The target is a HutD-family protein from Pleomorphomonas.

Target sequence: MSLRLLTAADFRRLPWQNGRGTTLELVRHDDTSGTLLWRLSVADVVEPGPFSPLPGIDRVITLIDGNGFDLDFGGMRPPVSLRPFEPQAFSGDWPTVASAVHGPSRDFNVMTARGTIIAEVGLAEDGAMEADFAYIFAAHGSVTVKAADAIVRAETGELVECRQENAMSVEGDDLGAVLVVRLSRTDGTTIPGA

Starting minibinder sequence: MYSDINIRFTEDISDDWLRRLYVFYAKFFFSKEELEKISDEEFEEIYEELKEVLIEKNLSFDDFIDFIVDLAEAFREGGDLRDVIDDFIERHD

The two are predicted to dock like this:
Amino acid sequence: MSLRLLTAADFRRLPWQNGRGTTLELVRHDDTSGTLLWRLSVADVVEPGPFSPLPGIDRVITLIDGNGFDLDFGGMRPPVSLRPFEPQAFSGDWPTVASAVHGPSRDFNVMTARGTIIAEVGLAEDGAMEADFAYIFAAHGSVTVKAADAIVRAETGELVECRQENAMSVEGDDLGAVLVVRLSRTDGTTIPGA
Amino acid sequence: MYSDINIRFTEDISDDWLRRLYVFYAKFFFSKEELEKISDEEFEEIYEELKEVLIEKNLSFDDFIDFIVDLAEAFREGGDLRDVIDDFIERHD
Repeated sequence: MSLRLLTAADFRRLPWQNGRGTTLELVRHDDTSGTLLWRLSVADVVEPGPFSPLPGIDRVITLIDGNGFDLDFGGMRPPVSLRPFEPQAFSGDWPTVASAVHGPSRDFNVMTARGTIIAEVGLAEDGAMEADFAYIFAAHGSVTVKAADAIVRAETGELVECRQENAMSVEGDDLGAVLVVRLSRTDGTTIPGA
Repeated sequence: MYSDINIRFTEDISDDWLRRLYVFYAKFFFSKEELEKISDEEFEEIYEELKEVLIEKNLSFDDFIDFIVDLAEAFREGGDLRDVIDDFIERHD
């Protein structure tokens, strides 16, 4: 199957150990040792505070709802202000805090194992595309993905996993709120899978 | 704290990396004026004891942040910062 719909039935709501919130884990893929290779999730930021460090992990965070906030990386690079649907890459090694929080914000997170998996995160565009391995996430509205032998529609909060598709088209009523996560191996080989 | 992935401190961690976390999060939870009133020697001694217990007991990033918060609160109440680290060690014994 070149296209697979992932819905709430596939997701895991994971509590934080401090009891102050949860993360909605959309996708997690580990190597055979159980070490994280990539992860997609959604979480809320409601007050200023630390992000947990994740040594050896590259991150891309995208504001998908709310007023946004700033990220301060402890001098590893200049602080950034998150703007809606503008992905921001950073290292899980860096000390990181959220600040300038003005009401709840929701963010979409991509985590990858440094040195093994590279993520490229951007917005969907109407029309033809191709992917060796990608996720198409509908943060708002819906998106329809058409391939040679499949048509899949993701509603808000759902995503389509796309594998080895040379010709597909993406249509939606709010593609400015649809994220495309392209994954590749650093050694240039194909991400294995069914 | 904004993650369900709550790392634990192990012997593999870099001292330089943990020091960067300690200094950065102290600056987040203390004011600049407050930090200037803590001697460098005392701040360093607390770090070394904190590092030891974090690693020996395989404590989490949340435990680390809770300690920094407790340290800042004790400072503001005129308390002894050494009591904070001693209580932290005892609590995780």

All structures here are predicted, and every binding outcome is computed from them rather than measured.

## Mutant 1

Q: What do the binder mutations p.Tyr2Met, p.Phe29Leu and p.Ile65Tyr do together?

A: They are predicted to destabilize the complex, so the starting design remains the parent sequence. Met2 touches target Trp16 and Pro50 but lacks tyrosine's wider packing and its hydrogen bonds to the Val46 and Glu47 backbone. Leu29 loses target Pro50, which Tyr65 still reaches. Thinner packing may be responsible, though no single mutation can be blamed.

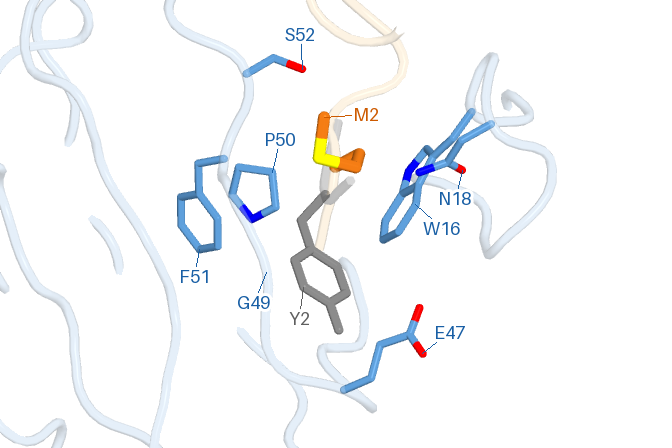
Binder p.Tyr2Met, with the old side chain gray, the new one orange and target residues, including Trp16, Glu47 and Pro50, blue. In every panel, a dashed line is a polar contact in that particular model; some don't hold up in repeat predictions, and the text doesn't count them.

## Mutant 2

Q: How does the binder fare with p.Ile5Tyr, p.Arg8Leu and p.Trp17Tyr?

A: The combination is predicted to be harmful and is dropped. Tyr5 gives up packing against target Arg39, while its backbone bonds to Ser52. In the binder's first helix, Tyr17 keeps the hydrogen bond to target Asp93 but loses Pro53. Either loss could matter, whereas binder position 8 has little contact to lose.

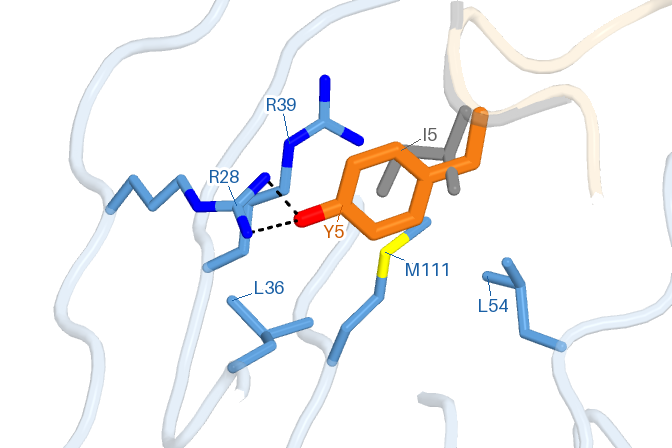
Binder p.Ile5Tyr with target Arg39, Leu54 and Met111.

## Mutant 3

Q: What follows from p.Leu21Phe in the binder's first helix?

A: It is predicted to stabilize the complex and enters the parent sequence. Leucine reaches only target Pro95, while phenylalanine also meets Pro53, Asp93 and Trp94. Binder Arg20 gains contact with target Met76 and Pro95. Aromatic faces pack well against proline rings, which probably outweighs some contacts lost by binder Tyr25.

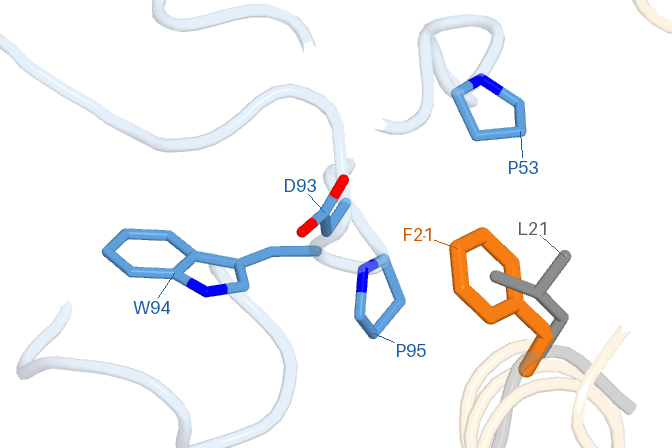
Binder p.Leu21Phe with target Pro53, Asp93, Trp94 and Pro95.

## Mutant 4

Q: What happens with p.Tyr2Trp, p.Tyr25Leu and p.Phe29Leu?

A: This mutant is predicted to destabilize the complex greatly and is discarded. Trp2 lies against target Asn18, Arg20 and Pro50 instead of Trp16, Glu47 and Gly49. Leu25 has no hydroxyl to bond with the target's Thr96 backbone and also loses Val97, while Leu29 falls out of contact. Removing rings from the first helix plausibly contributes, but the effects cannot be separated.

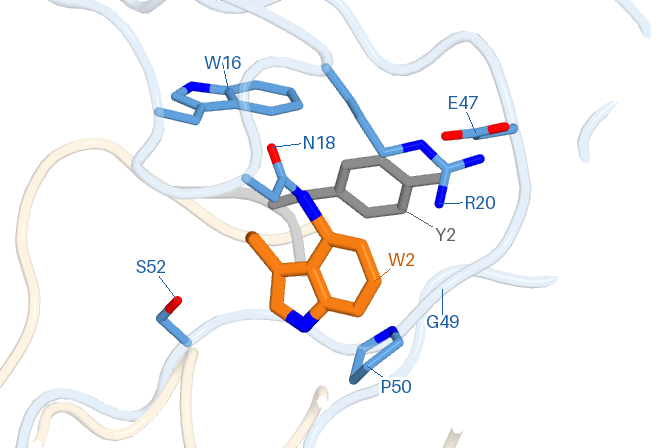
Binder p.Tyr2Trp with target Trp16, Asn18, Arg20 and Pro50.

## Mutant 5

Q: What is the effect of a smaller ring through p.Trp17His?

A: The mutation is predicted to be harmful, so Trp17 stays. Histidine preserves the hydrogen bond to the target's Asp93 backbone but no longer covers Pro53 and Pro55. This suggests that tryptophan's broad surface matters beyond its hydrogen bond.

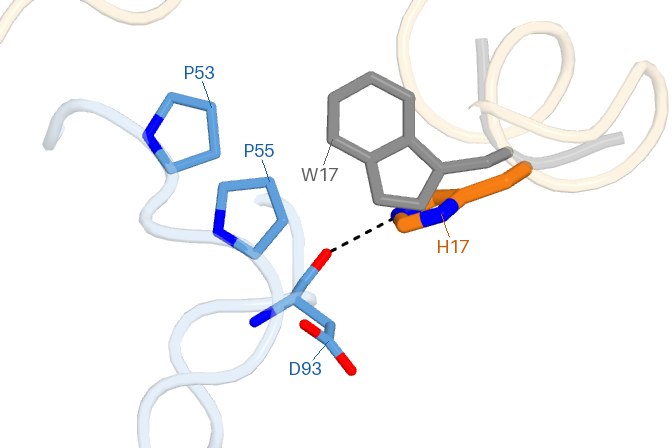
Binder p.Trp17His with target Pro53, Pro55 and Asp93.

## Mutant 6

Q: How does p.Arg20Gln, which removes a charge from the first helix, affect the complex?

A: It is predicted to be harmless, with no advantage, and the parent sequence keeps arginine. Glutamine still touches target Pro95 but misses Met76, so neither that contact nor the charge appears essential.

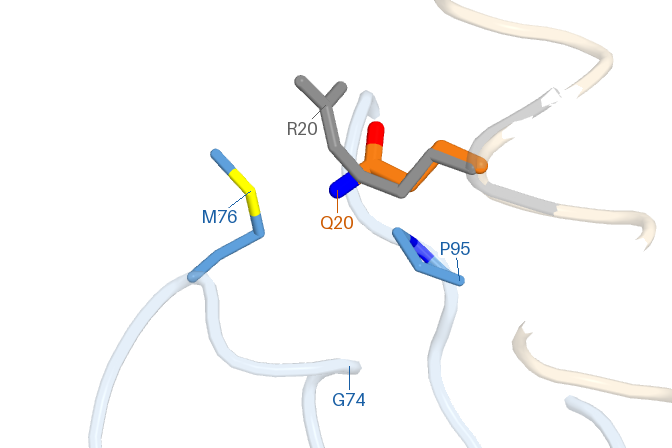
Binder p.Arg20Gln with target Gly74, Met76 and Pro95.

## Mutant 7

Q: What comes of combining p.Phe21Leu, p.Glu44Asp and p.Lys51Arg?

A: Together they are predicted to destabilize the complex, and none is kept. Leu21 retains target Pro95 but loses Pro53, Asp93 and Trp94. Binder positions 44 and 51, in the third helix, make no lasting target contact before or after, leaving the missing ring as the likeliest cause.

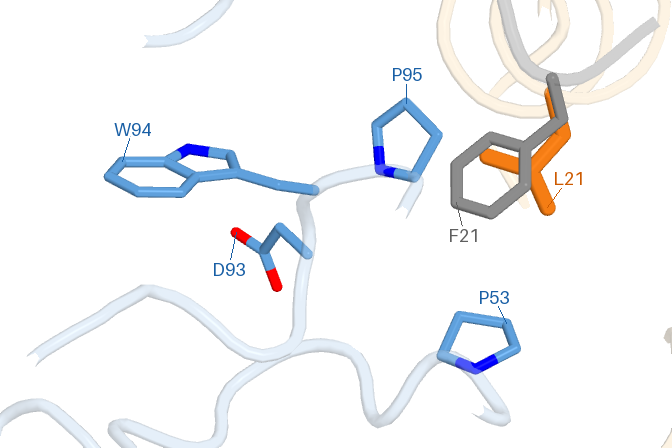
Binder p.Phe21Leu with target Pro53, Asp93, Trp94 and Pro95.

## Mutant 8

Q: And if p.Phe21Leu comes with p.Ile5Val and p.Asp62Met?

A: This set is also predicted to be harmful, leaving the parent sequence unchanged. Leu21 again reaches only target Pro95, and the shorter Val5 loses target Arg39. Met62, in the binder's fourth helix, settles against target Gln17 and Asn18, apparently without making up the difference.

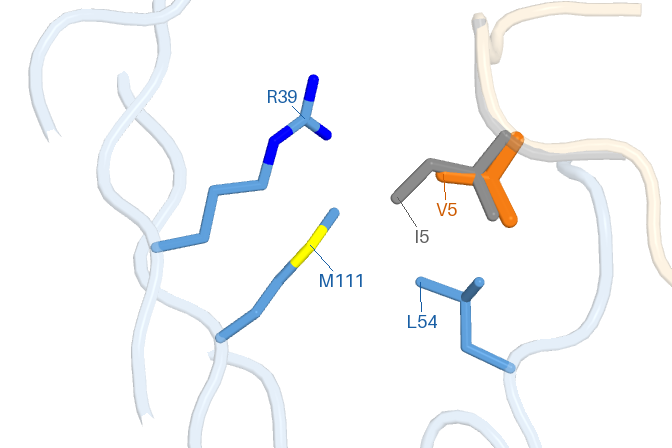
Binder p.Ile5Val with target Arg39, Leu54 and Met111.

## Mutant 9

Q: What does p.Ile7Phe do in the binder's N-terminal loop?

A: It is predicted to be helpful and is carried forward. Both side chains rest on target Pro53 and Pro55, so the ring may simply cover these prolines better. Contacts gained elsewhere could also contribute: binder Tyr25 meets target Pro95, and binder Phe61 meets target Phe51.

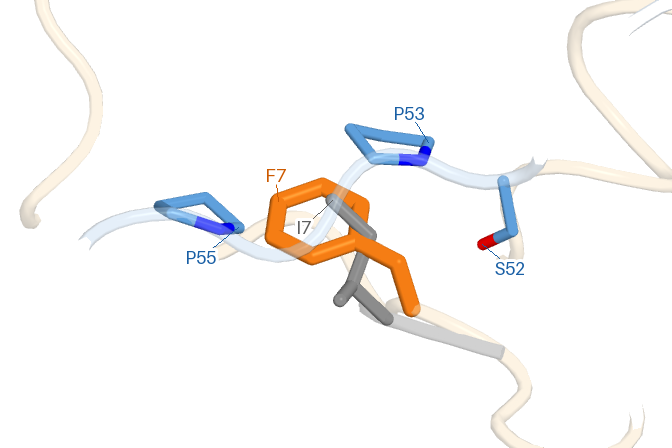
Binder p.Ile7Phe with target Ser52, Pro53 and Pro55.

## Mutant 10

Q: What results from the charge reversal p.Glu11Lys?

A: The reversal is predicted to be harmless but brings no gain, so it is not adopted. Neither side chain at this loop position stays in contact with the target, which probably explains the tolerance. Binder Tyr25 loses target Pro95 at no evident cost.

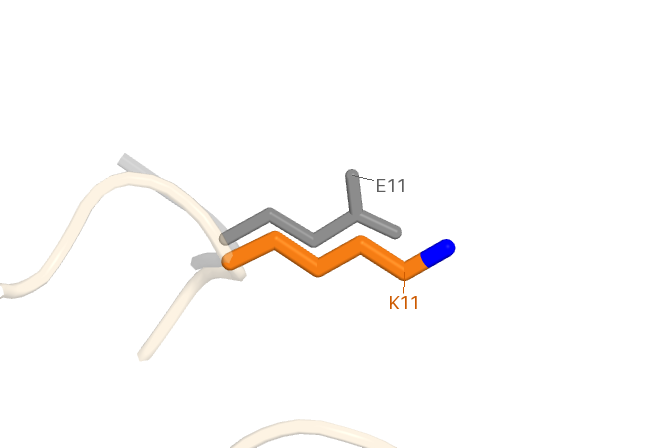
Binder p.Glu11Lys, with no target residue near enough to draw.

## Mutant 11

Q: How does the complex respond to p.Ile5Leu?

A: Its predicted stability is about the same, and Ile5 remains. Leucine branches differently but offers similar hydrocarbon surface to target Arg39 and Leu54. A new hydrogen bond from binder Asp62 to the target's Asn18 backbone brings no apparent benefit.

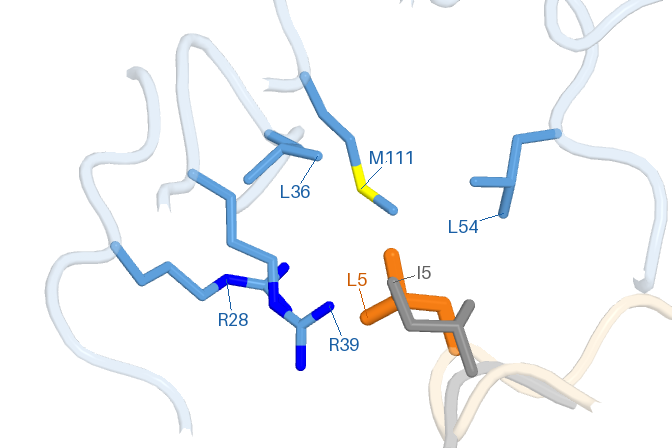
Binder p.Ile5Leu with target Leu36, Arg39 and Leu54.

## Mutant 12

Q: What happens when p.Tyr2Glu replaces a ring with an acid?

A: The swap is predicted to be harmless, though the parent sequence retains tyrosine. Glutamate keeps target Trp16 and Phe51 but loses the contacts from Val45 to Glu47 and with Gly49. It forms a salt bridge with target Arg59 while approaching the like-charged Asp107, so gains and losses may roughly cancel.

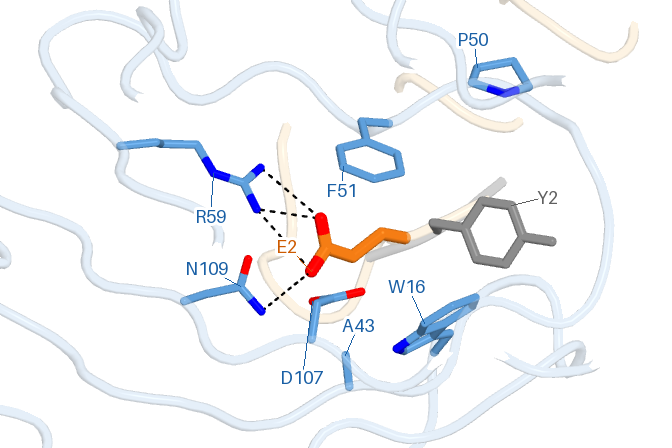
Binder p.Tyr2Glu with target Trp16, Phe51, Arg59 and Asp107.

## Mutant 13

Q: How does the larger ring of p.Phe21Trp fare?

A: It is predicted to destabilize the complex, so Phe21 stays. Tryptophan touches target Pro53 and Pro95 but loses Asp93 and Trp94. Its binder neighbors are affected too: Trp17 leaves target Pro53, and Arg20 leaves target Met76 and Pro95. The site seems to suit phenylalanine's size, with leucine too small and tryptophan too bulky.

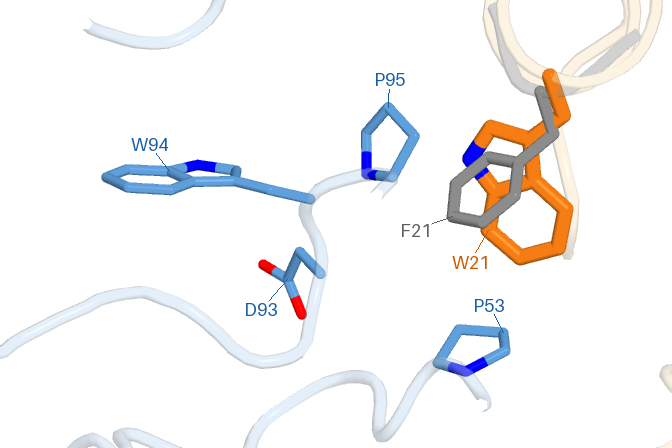
Binder p.Phe21Trp with target Pro53, Asp93, Trp94 and Pro95.

## Mutant 14

Q: What is the joint effect of p.Asn6Ser, p.Phe24Leu and p.Phe61Tyr?

A: They are predicted to be very harmful and are rejected. Ser6 only grazes target Gln17, to which asparagine forms a hydrogen bond. Leu24 trades target Asp72 for Thr96, and Tyr61 bonds to the target's Phe51 backbone but loses Pro50. Binder Tyr25 switches its hydrogen bond from target Thr96 to Phe51, and binder Tyr2 loses its backbone bond to target Pro50. The penalty may reflect this whole rearrangement.

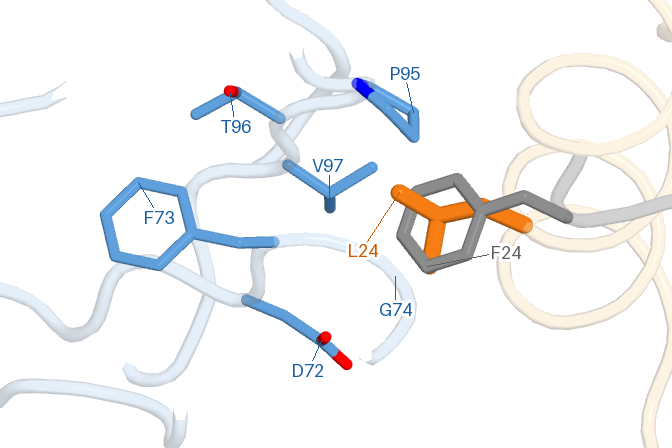
Binder p.Phe24Leu with target Asp72, Gly74, Pro95, Thr96 and Val97.

## Mutant 15

Q: What do p.Phe9Tyr, p.Phe24His and p.Glu45Asp do as a group?

A: They are predicted to stabilize the complex, and all three join the parent sequence. His24 preserves ring packing against target Asp72, Gly74, Pro95 and Val97, and its nitrogens add hydrogen bonds to the Asp72 and Gly74 backbone. Binder Tyr25 and Phe28 also gain contacts. Since binder positions 9 and 45 have no consistent target partner, His24 is the likely contributor, although it is not tested alone.

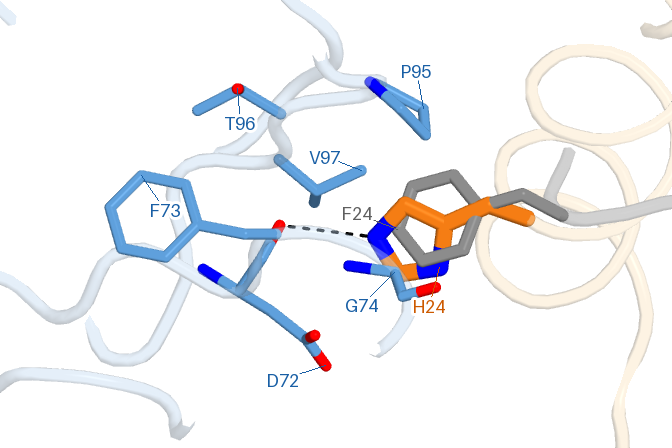
Binder p.Phe24His with target Asp72, Gly74, Pro95 and Val97.

## Mutant 16

Q: What does a negative charge from p.Ile5Glu do?

A: It is predicted to be harmless without helping, and Ile5 is retained. Glutamate forms salt bridges with target Arg28 and Arg39 and still lies against Leu54. The cost of drawing charged groups out of water may offset their attraction.

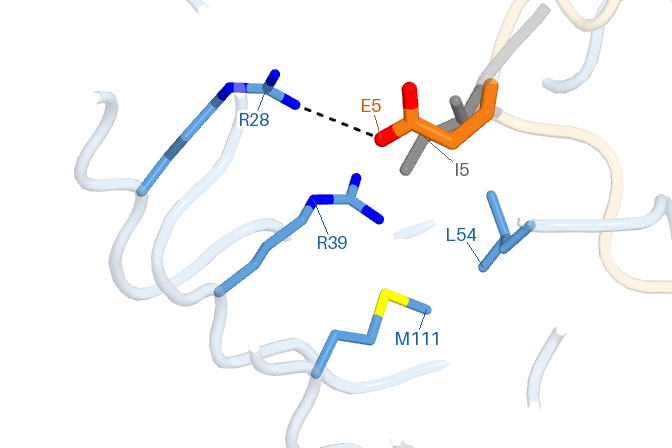
Binder p.Ile5Glu with target Arg28, Arg39 and Leu54.

## Mutant 17

Q: What does p.Phe21Leu do alone in the current parent sequence?

A: It is predicted to destabilize the complex severely and is not kept. Leucine touches target Pro53 and Pro95 but loses Asp93 and Trp94, and new hydrogen bonds from the binder's loop to target Gln17 and Ser52 do not compensate. This isolates the value of Phe21, though the contacts do not explain why the penalty exceeds those of mutants 7 and 8.

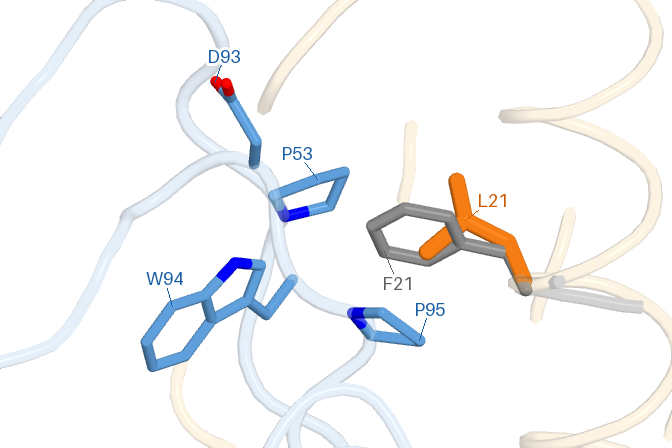
Binder p.Phe21Leu beside target Pro53, Asp93, Trp94 and Pro95.

## What the target wants

The best design overall is mutant 15, predicted to form a far more stable complex than the starting binder. It carries p.Ile7Phe, p.Phe9Tyr, p.Leu21Phe, p.Phe24His and p.Glu45Asp.

Final sequence: MYSDINFRYTEDISDDWLRRFYVHYAKFFFSKEELEKISDEEFEDIYEELKEVLIEKNLSFDDFIDFIVDLAEAFREGGDLRDVIDDFIERHD

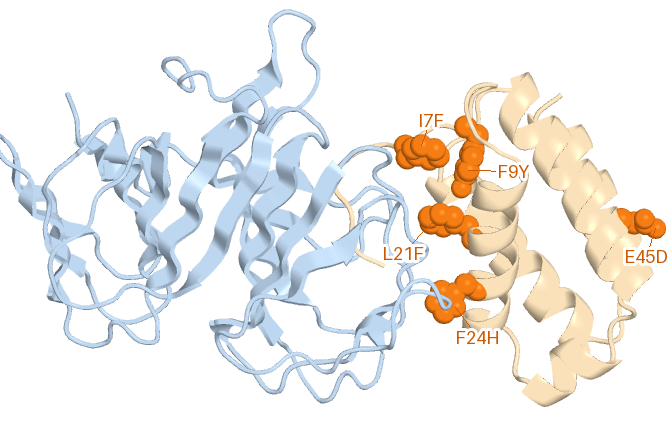
The whole final complex, with the target pale blue, the binder pale orange and side chains that differ from the start as orange spheres.

The predictions favor aromatic side chains fitted against the target's proline-rich loops. The clearest case is binder Phe21, which spans target Pro53 and Asp93 to Pro95. Binder Trp17 and Phe7 cover target Pro53 and Pro55, while binder Tyr25, Phe28, Phe29 and Phe61 gather around target Pro50, although none of that last group is tested alone.

They also appear to favor rings that combine packing with hydrogen bonds to the target's backbone: binder Trp17 to Asp93, His24 to Asp72 and Gly74, and Tyr25 to Phe51 and Thr96. Binder positions 2, 5, 11 and 20 tolerate the single mutations tried, but new salt bridges from positions 2 and 5 offer no predicted gain.

The predictions argue against leucine or tryptophan at binder position 21 and histidine at 17. Less certainly, because the evidence comes from combined mutations, they also discourage replacing the rings at 24, 25 and 29 with leucine.